# A nanobody against a peptidyl-prolyl isomerase

The starting design was a nanobody that sat against a eukaryotic peptidyl-prolyl cis-trans isomerase mainly through its CDR2 and CDR3 loops.

Target sequence: MFGPTATASHVLVKDRARAEALKAEIEADVAGGAPLRAKFARVAEQHSTCPSAKKGGELGAFKPGQMVKEFDAVVFSGEIGAVLGPVDTQFGSHLILVTDREEAKK

Starting nanobody: EVQLVESGGGLVRAGGSLRLSCAASLRLFTDNDYVVGWFRQDPGKEREFVAAIILKTGAASYPDSVKGRFTISKDNARNAVYLQMNNLKPEDTAVYYCAVDSAMRTSPKFYEYWGQGTQVTVSS

Here is the predicted structure of the unmutated complex.
Amino acid sequence: MFGPTATASHVLVKDRARAEALKAEIEADVAGGAPLRAKFARVAEQHSTCPSAKKGGELGAFKPGQMVKEFDAVVFSGEIGAVLGPVDTQFGSHLILVTDREEAKK
Amino acid sequence: EVQLVESGGGLVRAGGSLRLSCAASLRLFTDNDYVVGWFRQDPGKEREFVAAIILKTGAASYPDSVKGRFTISKDNARNAVYLQMNNLKPEDTAVYYCAVDSAMRTSPKFYEYWGQGTQVTVSS
């Protein structure tokens, strides 16, 4: 049975205050004309503690249950193309960018 | 080629403790570019997530079934990752595997390198 699938990137940092500061930086630069996906990727490369930082924070495509539960909840309900978060997990605090989401096939 | 070897399994009574070790070939764990996970498997079942650690920061995550009882840790000097298992229960009986991922995922399908496993048996 096919379930929903999402494609997302993230920035993982040590604590929520740092994640909030980075979110504000991204949103300000985007408001000033920066391309969101490029800016988010740059911030991930420079600041994220996850190994995905080397790929601009890209996590690829995944189904519900394939990430920690707090992360999954945001990815499968959040607005595509927005900087979501901060989301706190046992790993730290995440900013999330969902780039695609496909609903389950019937 | 990357090789992972688990050790430290065995037979223990309920309430007891074991420490599993995951040793890696090469400088895998010292590069800090990976997530190391522990998974466990009963015969005929899918592998179940038990713990993961981001090598760069030491941040770790656990499912509720083991949180508070299991601790994953890194030893840079020995190029090893450990799983300390306390207050063991019969339902913790399984083959335990360590594995490596280039991102922080909890599904076994994303993990690129796997050890051969070590048996843990908890008797009531």

Residues are numbered sequentially along each chain, not by an antibody scheme. All structures and binding outcomes here were computed, and none was measured.

In CDR3, M104 lay against the target's H10, F91 and H94. R105 hydrogen-bonded to the backbone of target L59 and leaned on M67, while T106, S107 and F110 gathered around target Q66. CDR2 covered the target's F91 with I54, A59 and S61, and reached its T49 with T57. The nanobody's S61 and Y62 both hydrogen-bonded to target Q90. Further out, its V35 rested on target P51, and its D33 and D64 formed salt bridges with target K54 and K69, respectively.

## CDR3, from the K55 helix to the Q66 loop

The first mutant, S102→E, was predicted to strengthen binding greatly over the starting design. The serine had only grazed the target's P51 and S52, whereas the glutamate formed a salt bridge with target K55. A longer, acidic side chain suits this lysine-bearing helix, and the new charge pair probably explains the gain. This mutant became the running best.

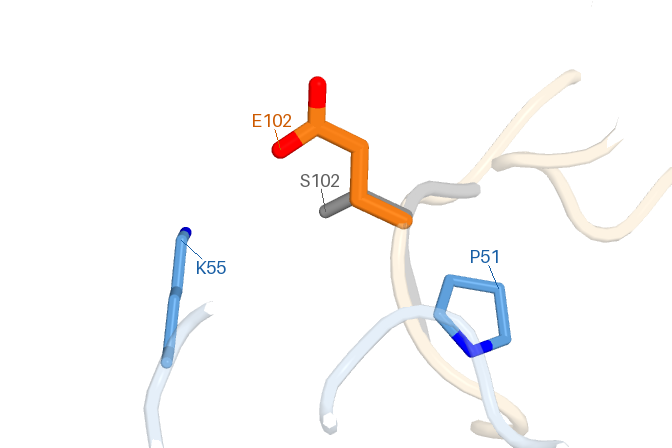
S102→E near target P51 and K55, with the old side chain in gray, the new one in orange and target residues in blue. Throughout, dashed lines are the polar contacts of just the one model drawn; only those that persist from model to model count as bonds in the text.

Next door, A103→P was predicted to weaken binding severely. The alanine had made only glancing contact with target C50, P51, S52 and L59, and the proline mutant could not be placed on the target with confidence. Proline restricts the backbone and removes its amide hydrogen, so it may have disturbed the shape of the loop. A103 stayed.

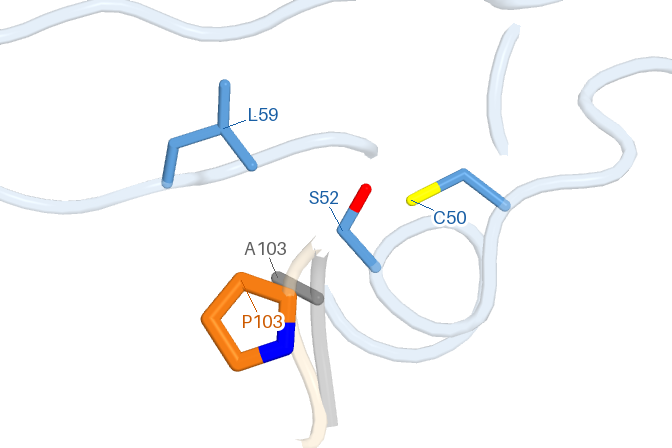
A103→P with target C50, S52 and L59.

K109→T left predicted binding essentially unchanged. Both lysine and threonine just brushed target Q66, suggesting that neither length nor charge mattered much there. The running best kept its lysine.

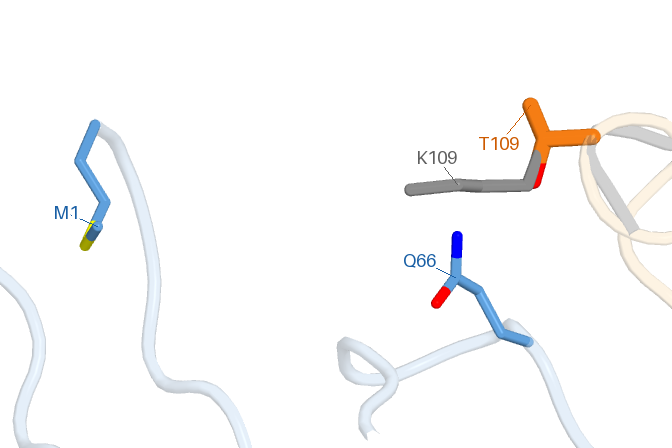
K109→T with target M1 and Q66.

With T106→G, predicted binding weakened sharply. The threonine had paired its backbone with that of target Q66, made a further hydrogen bond to the Q66 backbone and rested against target V68. The glycine mutant had no reliable pose. Glycine can still make backbone hydrogen bonds, so the likelier costs were the missing side chain and a more flexible loop. The edit was dropped.

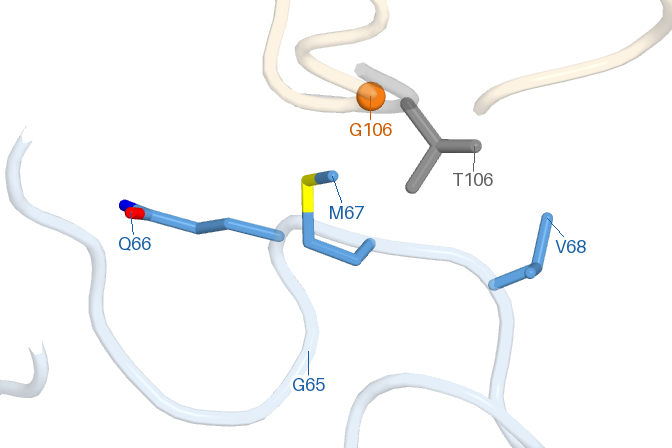
T106→G, laid onto the earlier design's pose, with target G65, Q66, M67 and V68.

## The pocket lined by H10 and F91

M104→I was predicted to strengthen binding. Methionine had contacted target H10, C50, F71, F91 and H94. Isoleucine kept H10, C50 and F91, gave up F71 and H94, and picked up M67. The contacts alone do not explain the gain, but a compact, less flexible hydrocarbon may fit this largely nonpolar pocket at a lower cost in ordering. I104 joined E102 in the running best.

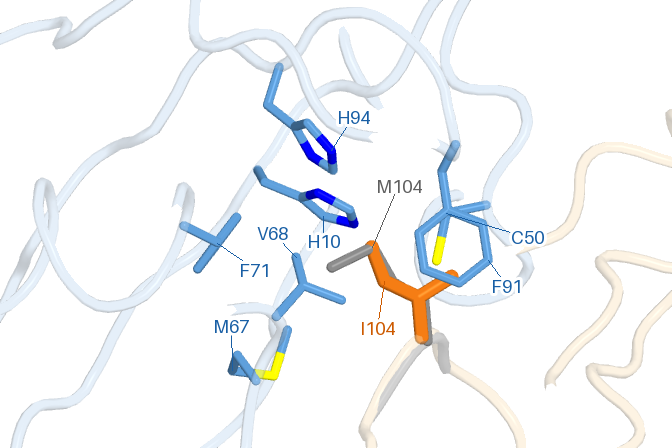
M104→I among target H10, C50, M67, V68, F71, F91 and H94.

Putting a ring at the same position, I104→F, was predicted to weaken binding substantially. Phenylalanine retained the target's H10, M67 and F91 and reached L59, F71 and H94, but lost C50. Touching more of the pocket did not mean fitting it better, and the rigid ring may have been too bulky for a site that accepted methionine and isoleucine. I104 was retained.

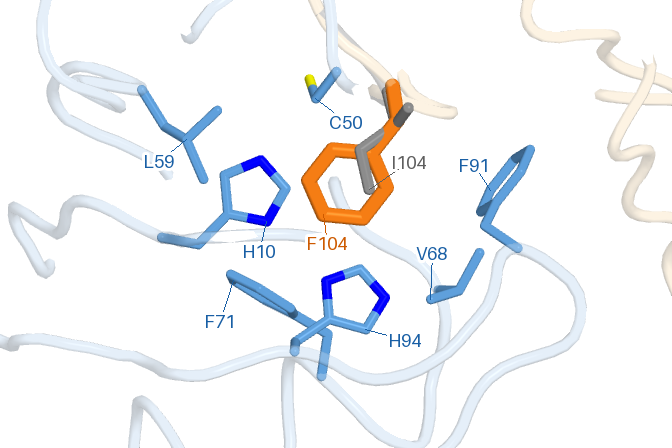
I104→F among target H10, C50, L59, V68, F71, F91 and H94.

## CDR2, along T49, Q90 and F91

A60→S made no real difference to predicted binding. Alanine and serine both sat at the fringe of target Q90 and F91, and the added hydroxyl found no partner on the target. The edit was not kept.

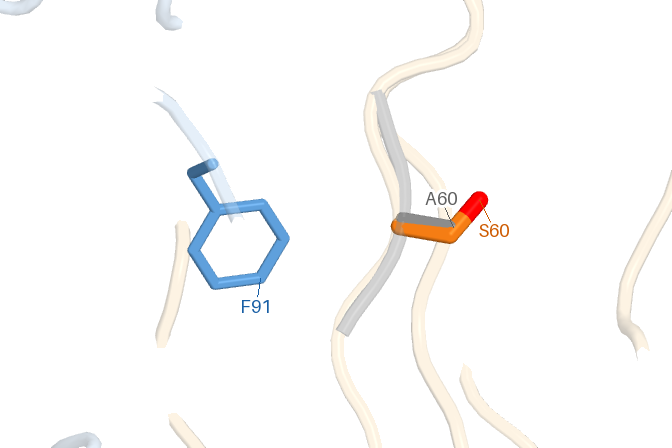
A60→S beside target F91.

For K56→H, the binding prediction stayed about level. The lysine had skimmed target S48 and T49, and the histidine skimmed only T49, as might be expected of a peripheral position. Elsewhere, the nanobody's I104 lost its contact with target M67, at no evident cost. K56 remained.

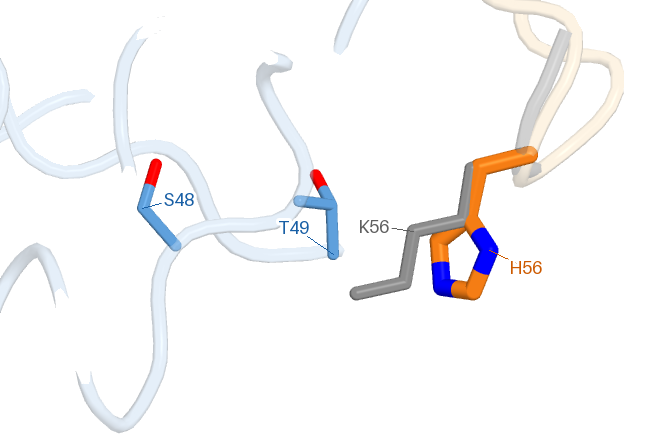
K56→H near target S48 and T49.

S61→V brought a large predicted weakening of binding. Valine still lay against target Q90 and F91, but it could not make the serine's hydrogen bond to Q90. The nanobody's A52 also came away from F91, and its E102 lost a backbone hydrogen bond with target S52. The small hydroxyl side chain seems to have helped seat the nanobody, although the missing bond and valine's extra bulk cannot be separated as causes. The serine stayed.

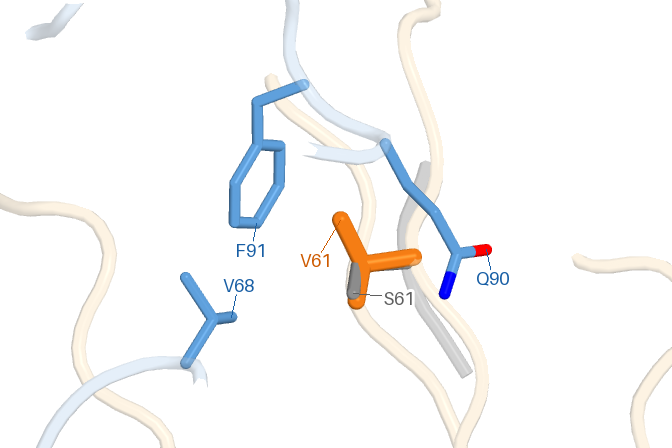
S61→V with target V68, Q90 and F91.

## CDR3 at K55 and V68

Binding was predicted to weaken markedly with E102→V. Valine preserved the backbone hydrogen bond with target S52 but lost the salt bridge to K55, and the nanobody's I104 slipped off target M67. With both serine and valine faring much worse than glutamate, the charge pair looked like the important feature here. The running best held on to E102.

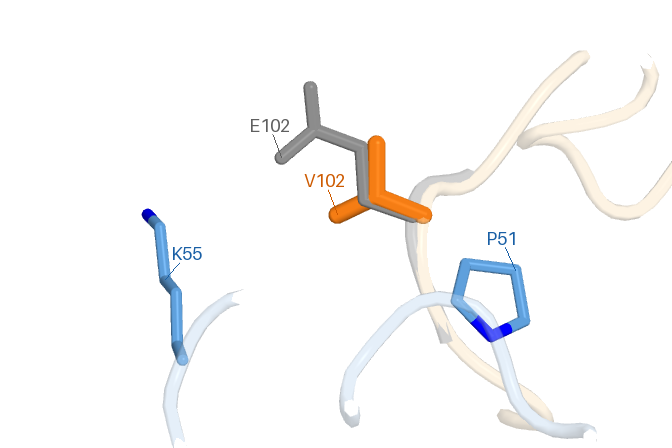
E102→V near target P51 and K55.

T106→G came up again, now with I104 in place, and was again predicted to weaken binding severely. No trustworthy pose emerged to compare with the threonine's hold on target Q66 and V68. The change in the pocket apparently had not made this side chain dispensable, and T106 stayed.

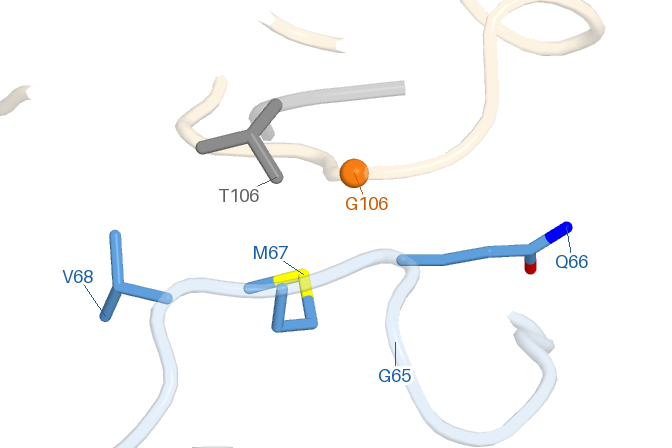
T106→G with target G65, Q66, M67 and V68.

An acidic replacement, T106→D, was predicted to weaken binding greatly. This mutant also lacked a dependable pose, so the fate of the threonine's contacts with target Q66 and V68 could not be read. Plausibly, a carboxylate was poorly suited to lying against the nonpolar V68. It was set aside.

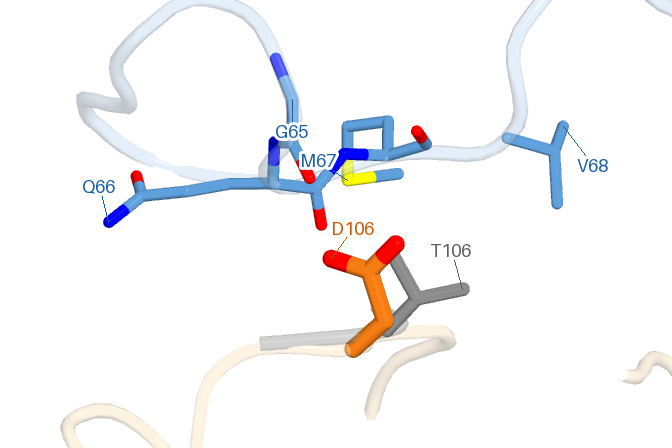
T106→D with target G65, Q66, M67 and V68.

T106→L had little effect on predicted binding. Leucine kept the backbone pairing with target Q66 and the contact with V68, and added M67. It lacked the threonine's extra hydrogen bond to Q66, and the nanobody's I104 lost touch with M67. The hydroxyl therefore seemed replaceable, perhaps because nonpolar contact made up for it. The running best was unchanged.

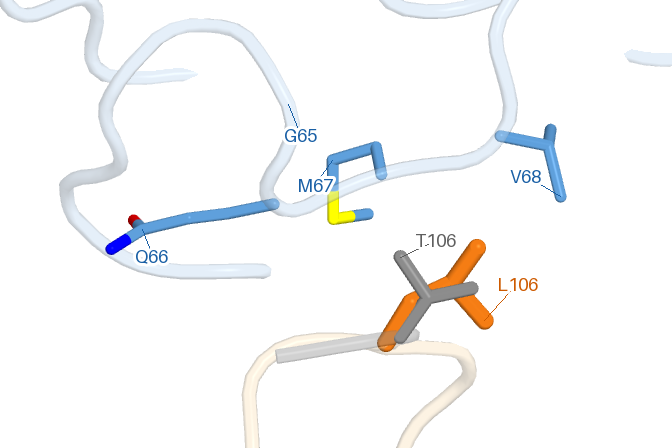
T106→L with target G65, Q66, M67 and V68.

## The T49 edge and the Q66 loop

Predicted binding was much the same after T57→I. Either side chain rested on target T49, so trading a hydroxyl for more hydrocarbon appeared to gain nothing at this edge. The threonine was kept.

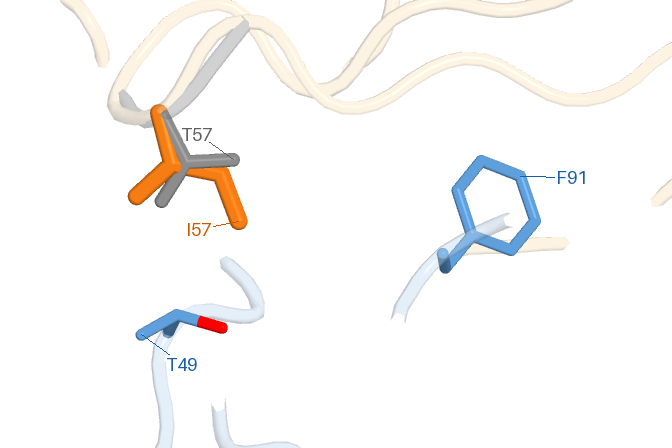
T57→I with target T49 and F91.

S107→Y was about neutral for predicted binding. Tyrosine leaned on target Q66 as serine had, while the nanobody's I104 again lost target M67. There seemed to be room for a ring, but no new surface for it to use, and the edit was not carried forward.

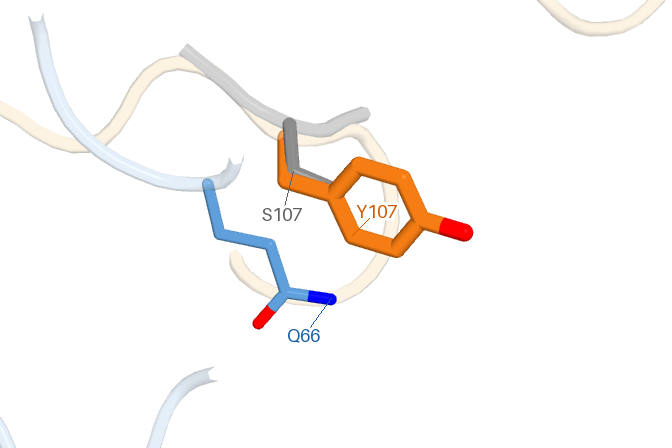
S107→Y beside target Q66.

T106→I was predicted to strengthen binding. Isoleucine gave up the threonine's extra hydrogen bond but preserved the backbone pairing with target Q66, and it nestled against Q66, M67 and V68. Like threonine, and unlike leucine, it branches at the β-carbon, which favors an extended backbone. It may thus have combined threonine's shape with leucine's nonpolar surface, a reading that also fits the poor results for glycine and aspartate. This mutant became the running best.

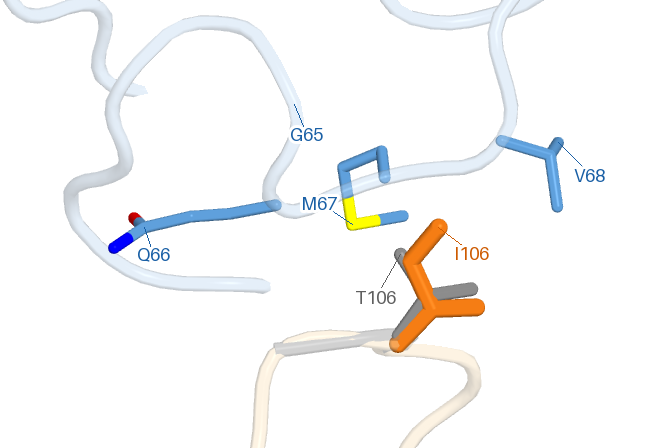
T106→I with target G65, Q66, M67 and V68.

## The complex as a whole

The best design overall carried S102→E, M104→I and T106→I. It had a confidently modelled interface and was predicted to bind far more strongly than the starting nanobody.

Final nanobody: EVQLVESGGGLVRAGGSLRLSCAASLRLFTDNDYVVGWFRQDPGKEREFVAAIILKTGAASYPDSVKGRFTISKDNARNAVYLQMNNLKPEDTAVYYCAVDEAIRISPKFYEYWGQGTQVTVSS

In this model, E102 formed salt bridges with both K54 and K55 of the target, while the nanobody's D33 no longer paired with K54. I104 lay against target H10, C50 and F91, and target M67 was covered by R105 and I106.

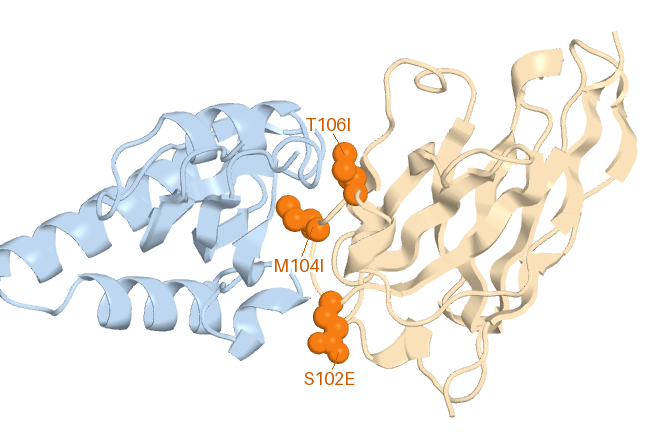
The final complex, with the target in pale blue, the nanobody in pale orange and the side chains that differ from the start as orange spheres.

## What this target wants from a binder

The predictions favor an interface carried by alternating CDR3 positions and supported by CDR2. At nanobody position 102, they favor glutamate, with the length and charge to reach the target's K54 and K55. At 104, they favor a compact aliphatic side chain, isoleucine among those tried, in the pocket of target H10, C50 and F91. At 106, they favor a nonpolar, β-branched residue that covers target M67 and V68 while its backbone pairs with Q66. In CDR2, they favor keeping the small serine at 61, hydrogen-bonded to target Q90.

Nanobody positions 56, 57, 60, 107 and 109 each tolerated the one substitution tried, without predicted benefit. The contacts made by V35, Y62, D64, R105 and F110 persisted, but those residues were never edited, so their importance was untested. The predictions argue against valine at 61, a short uncharged side chain at 102, proline at 103, a bulky ring at 104, and glycine or aspartate at 106.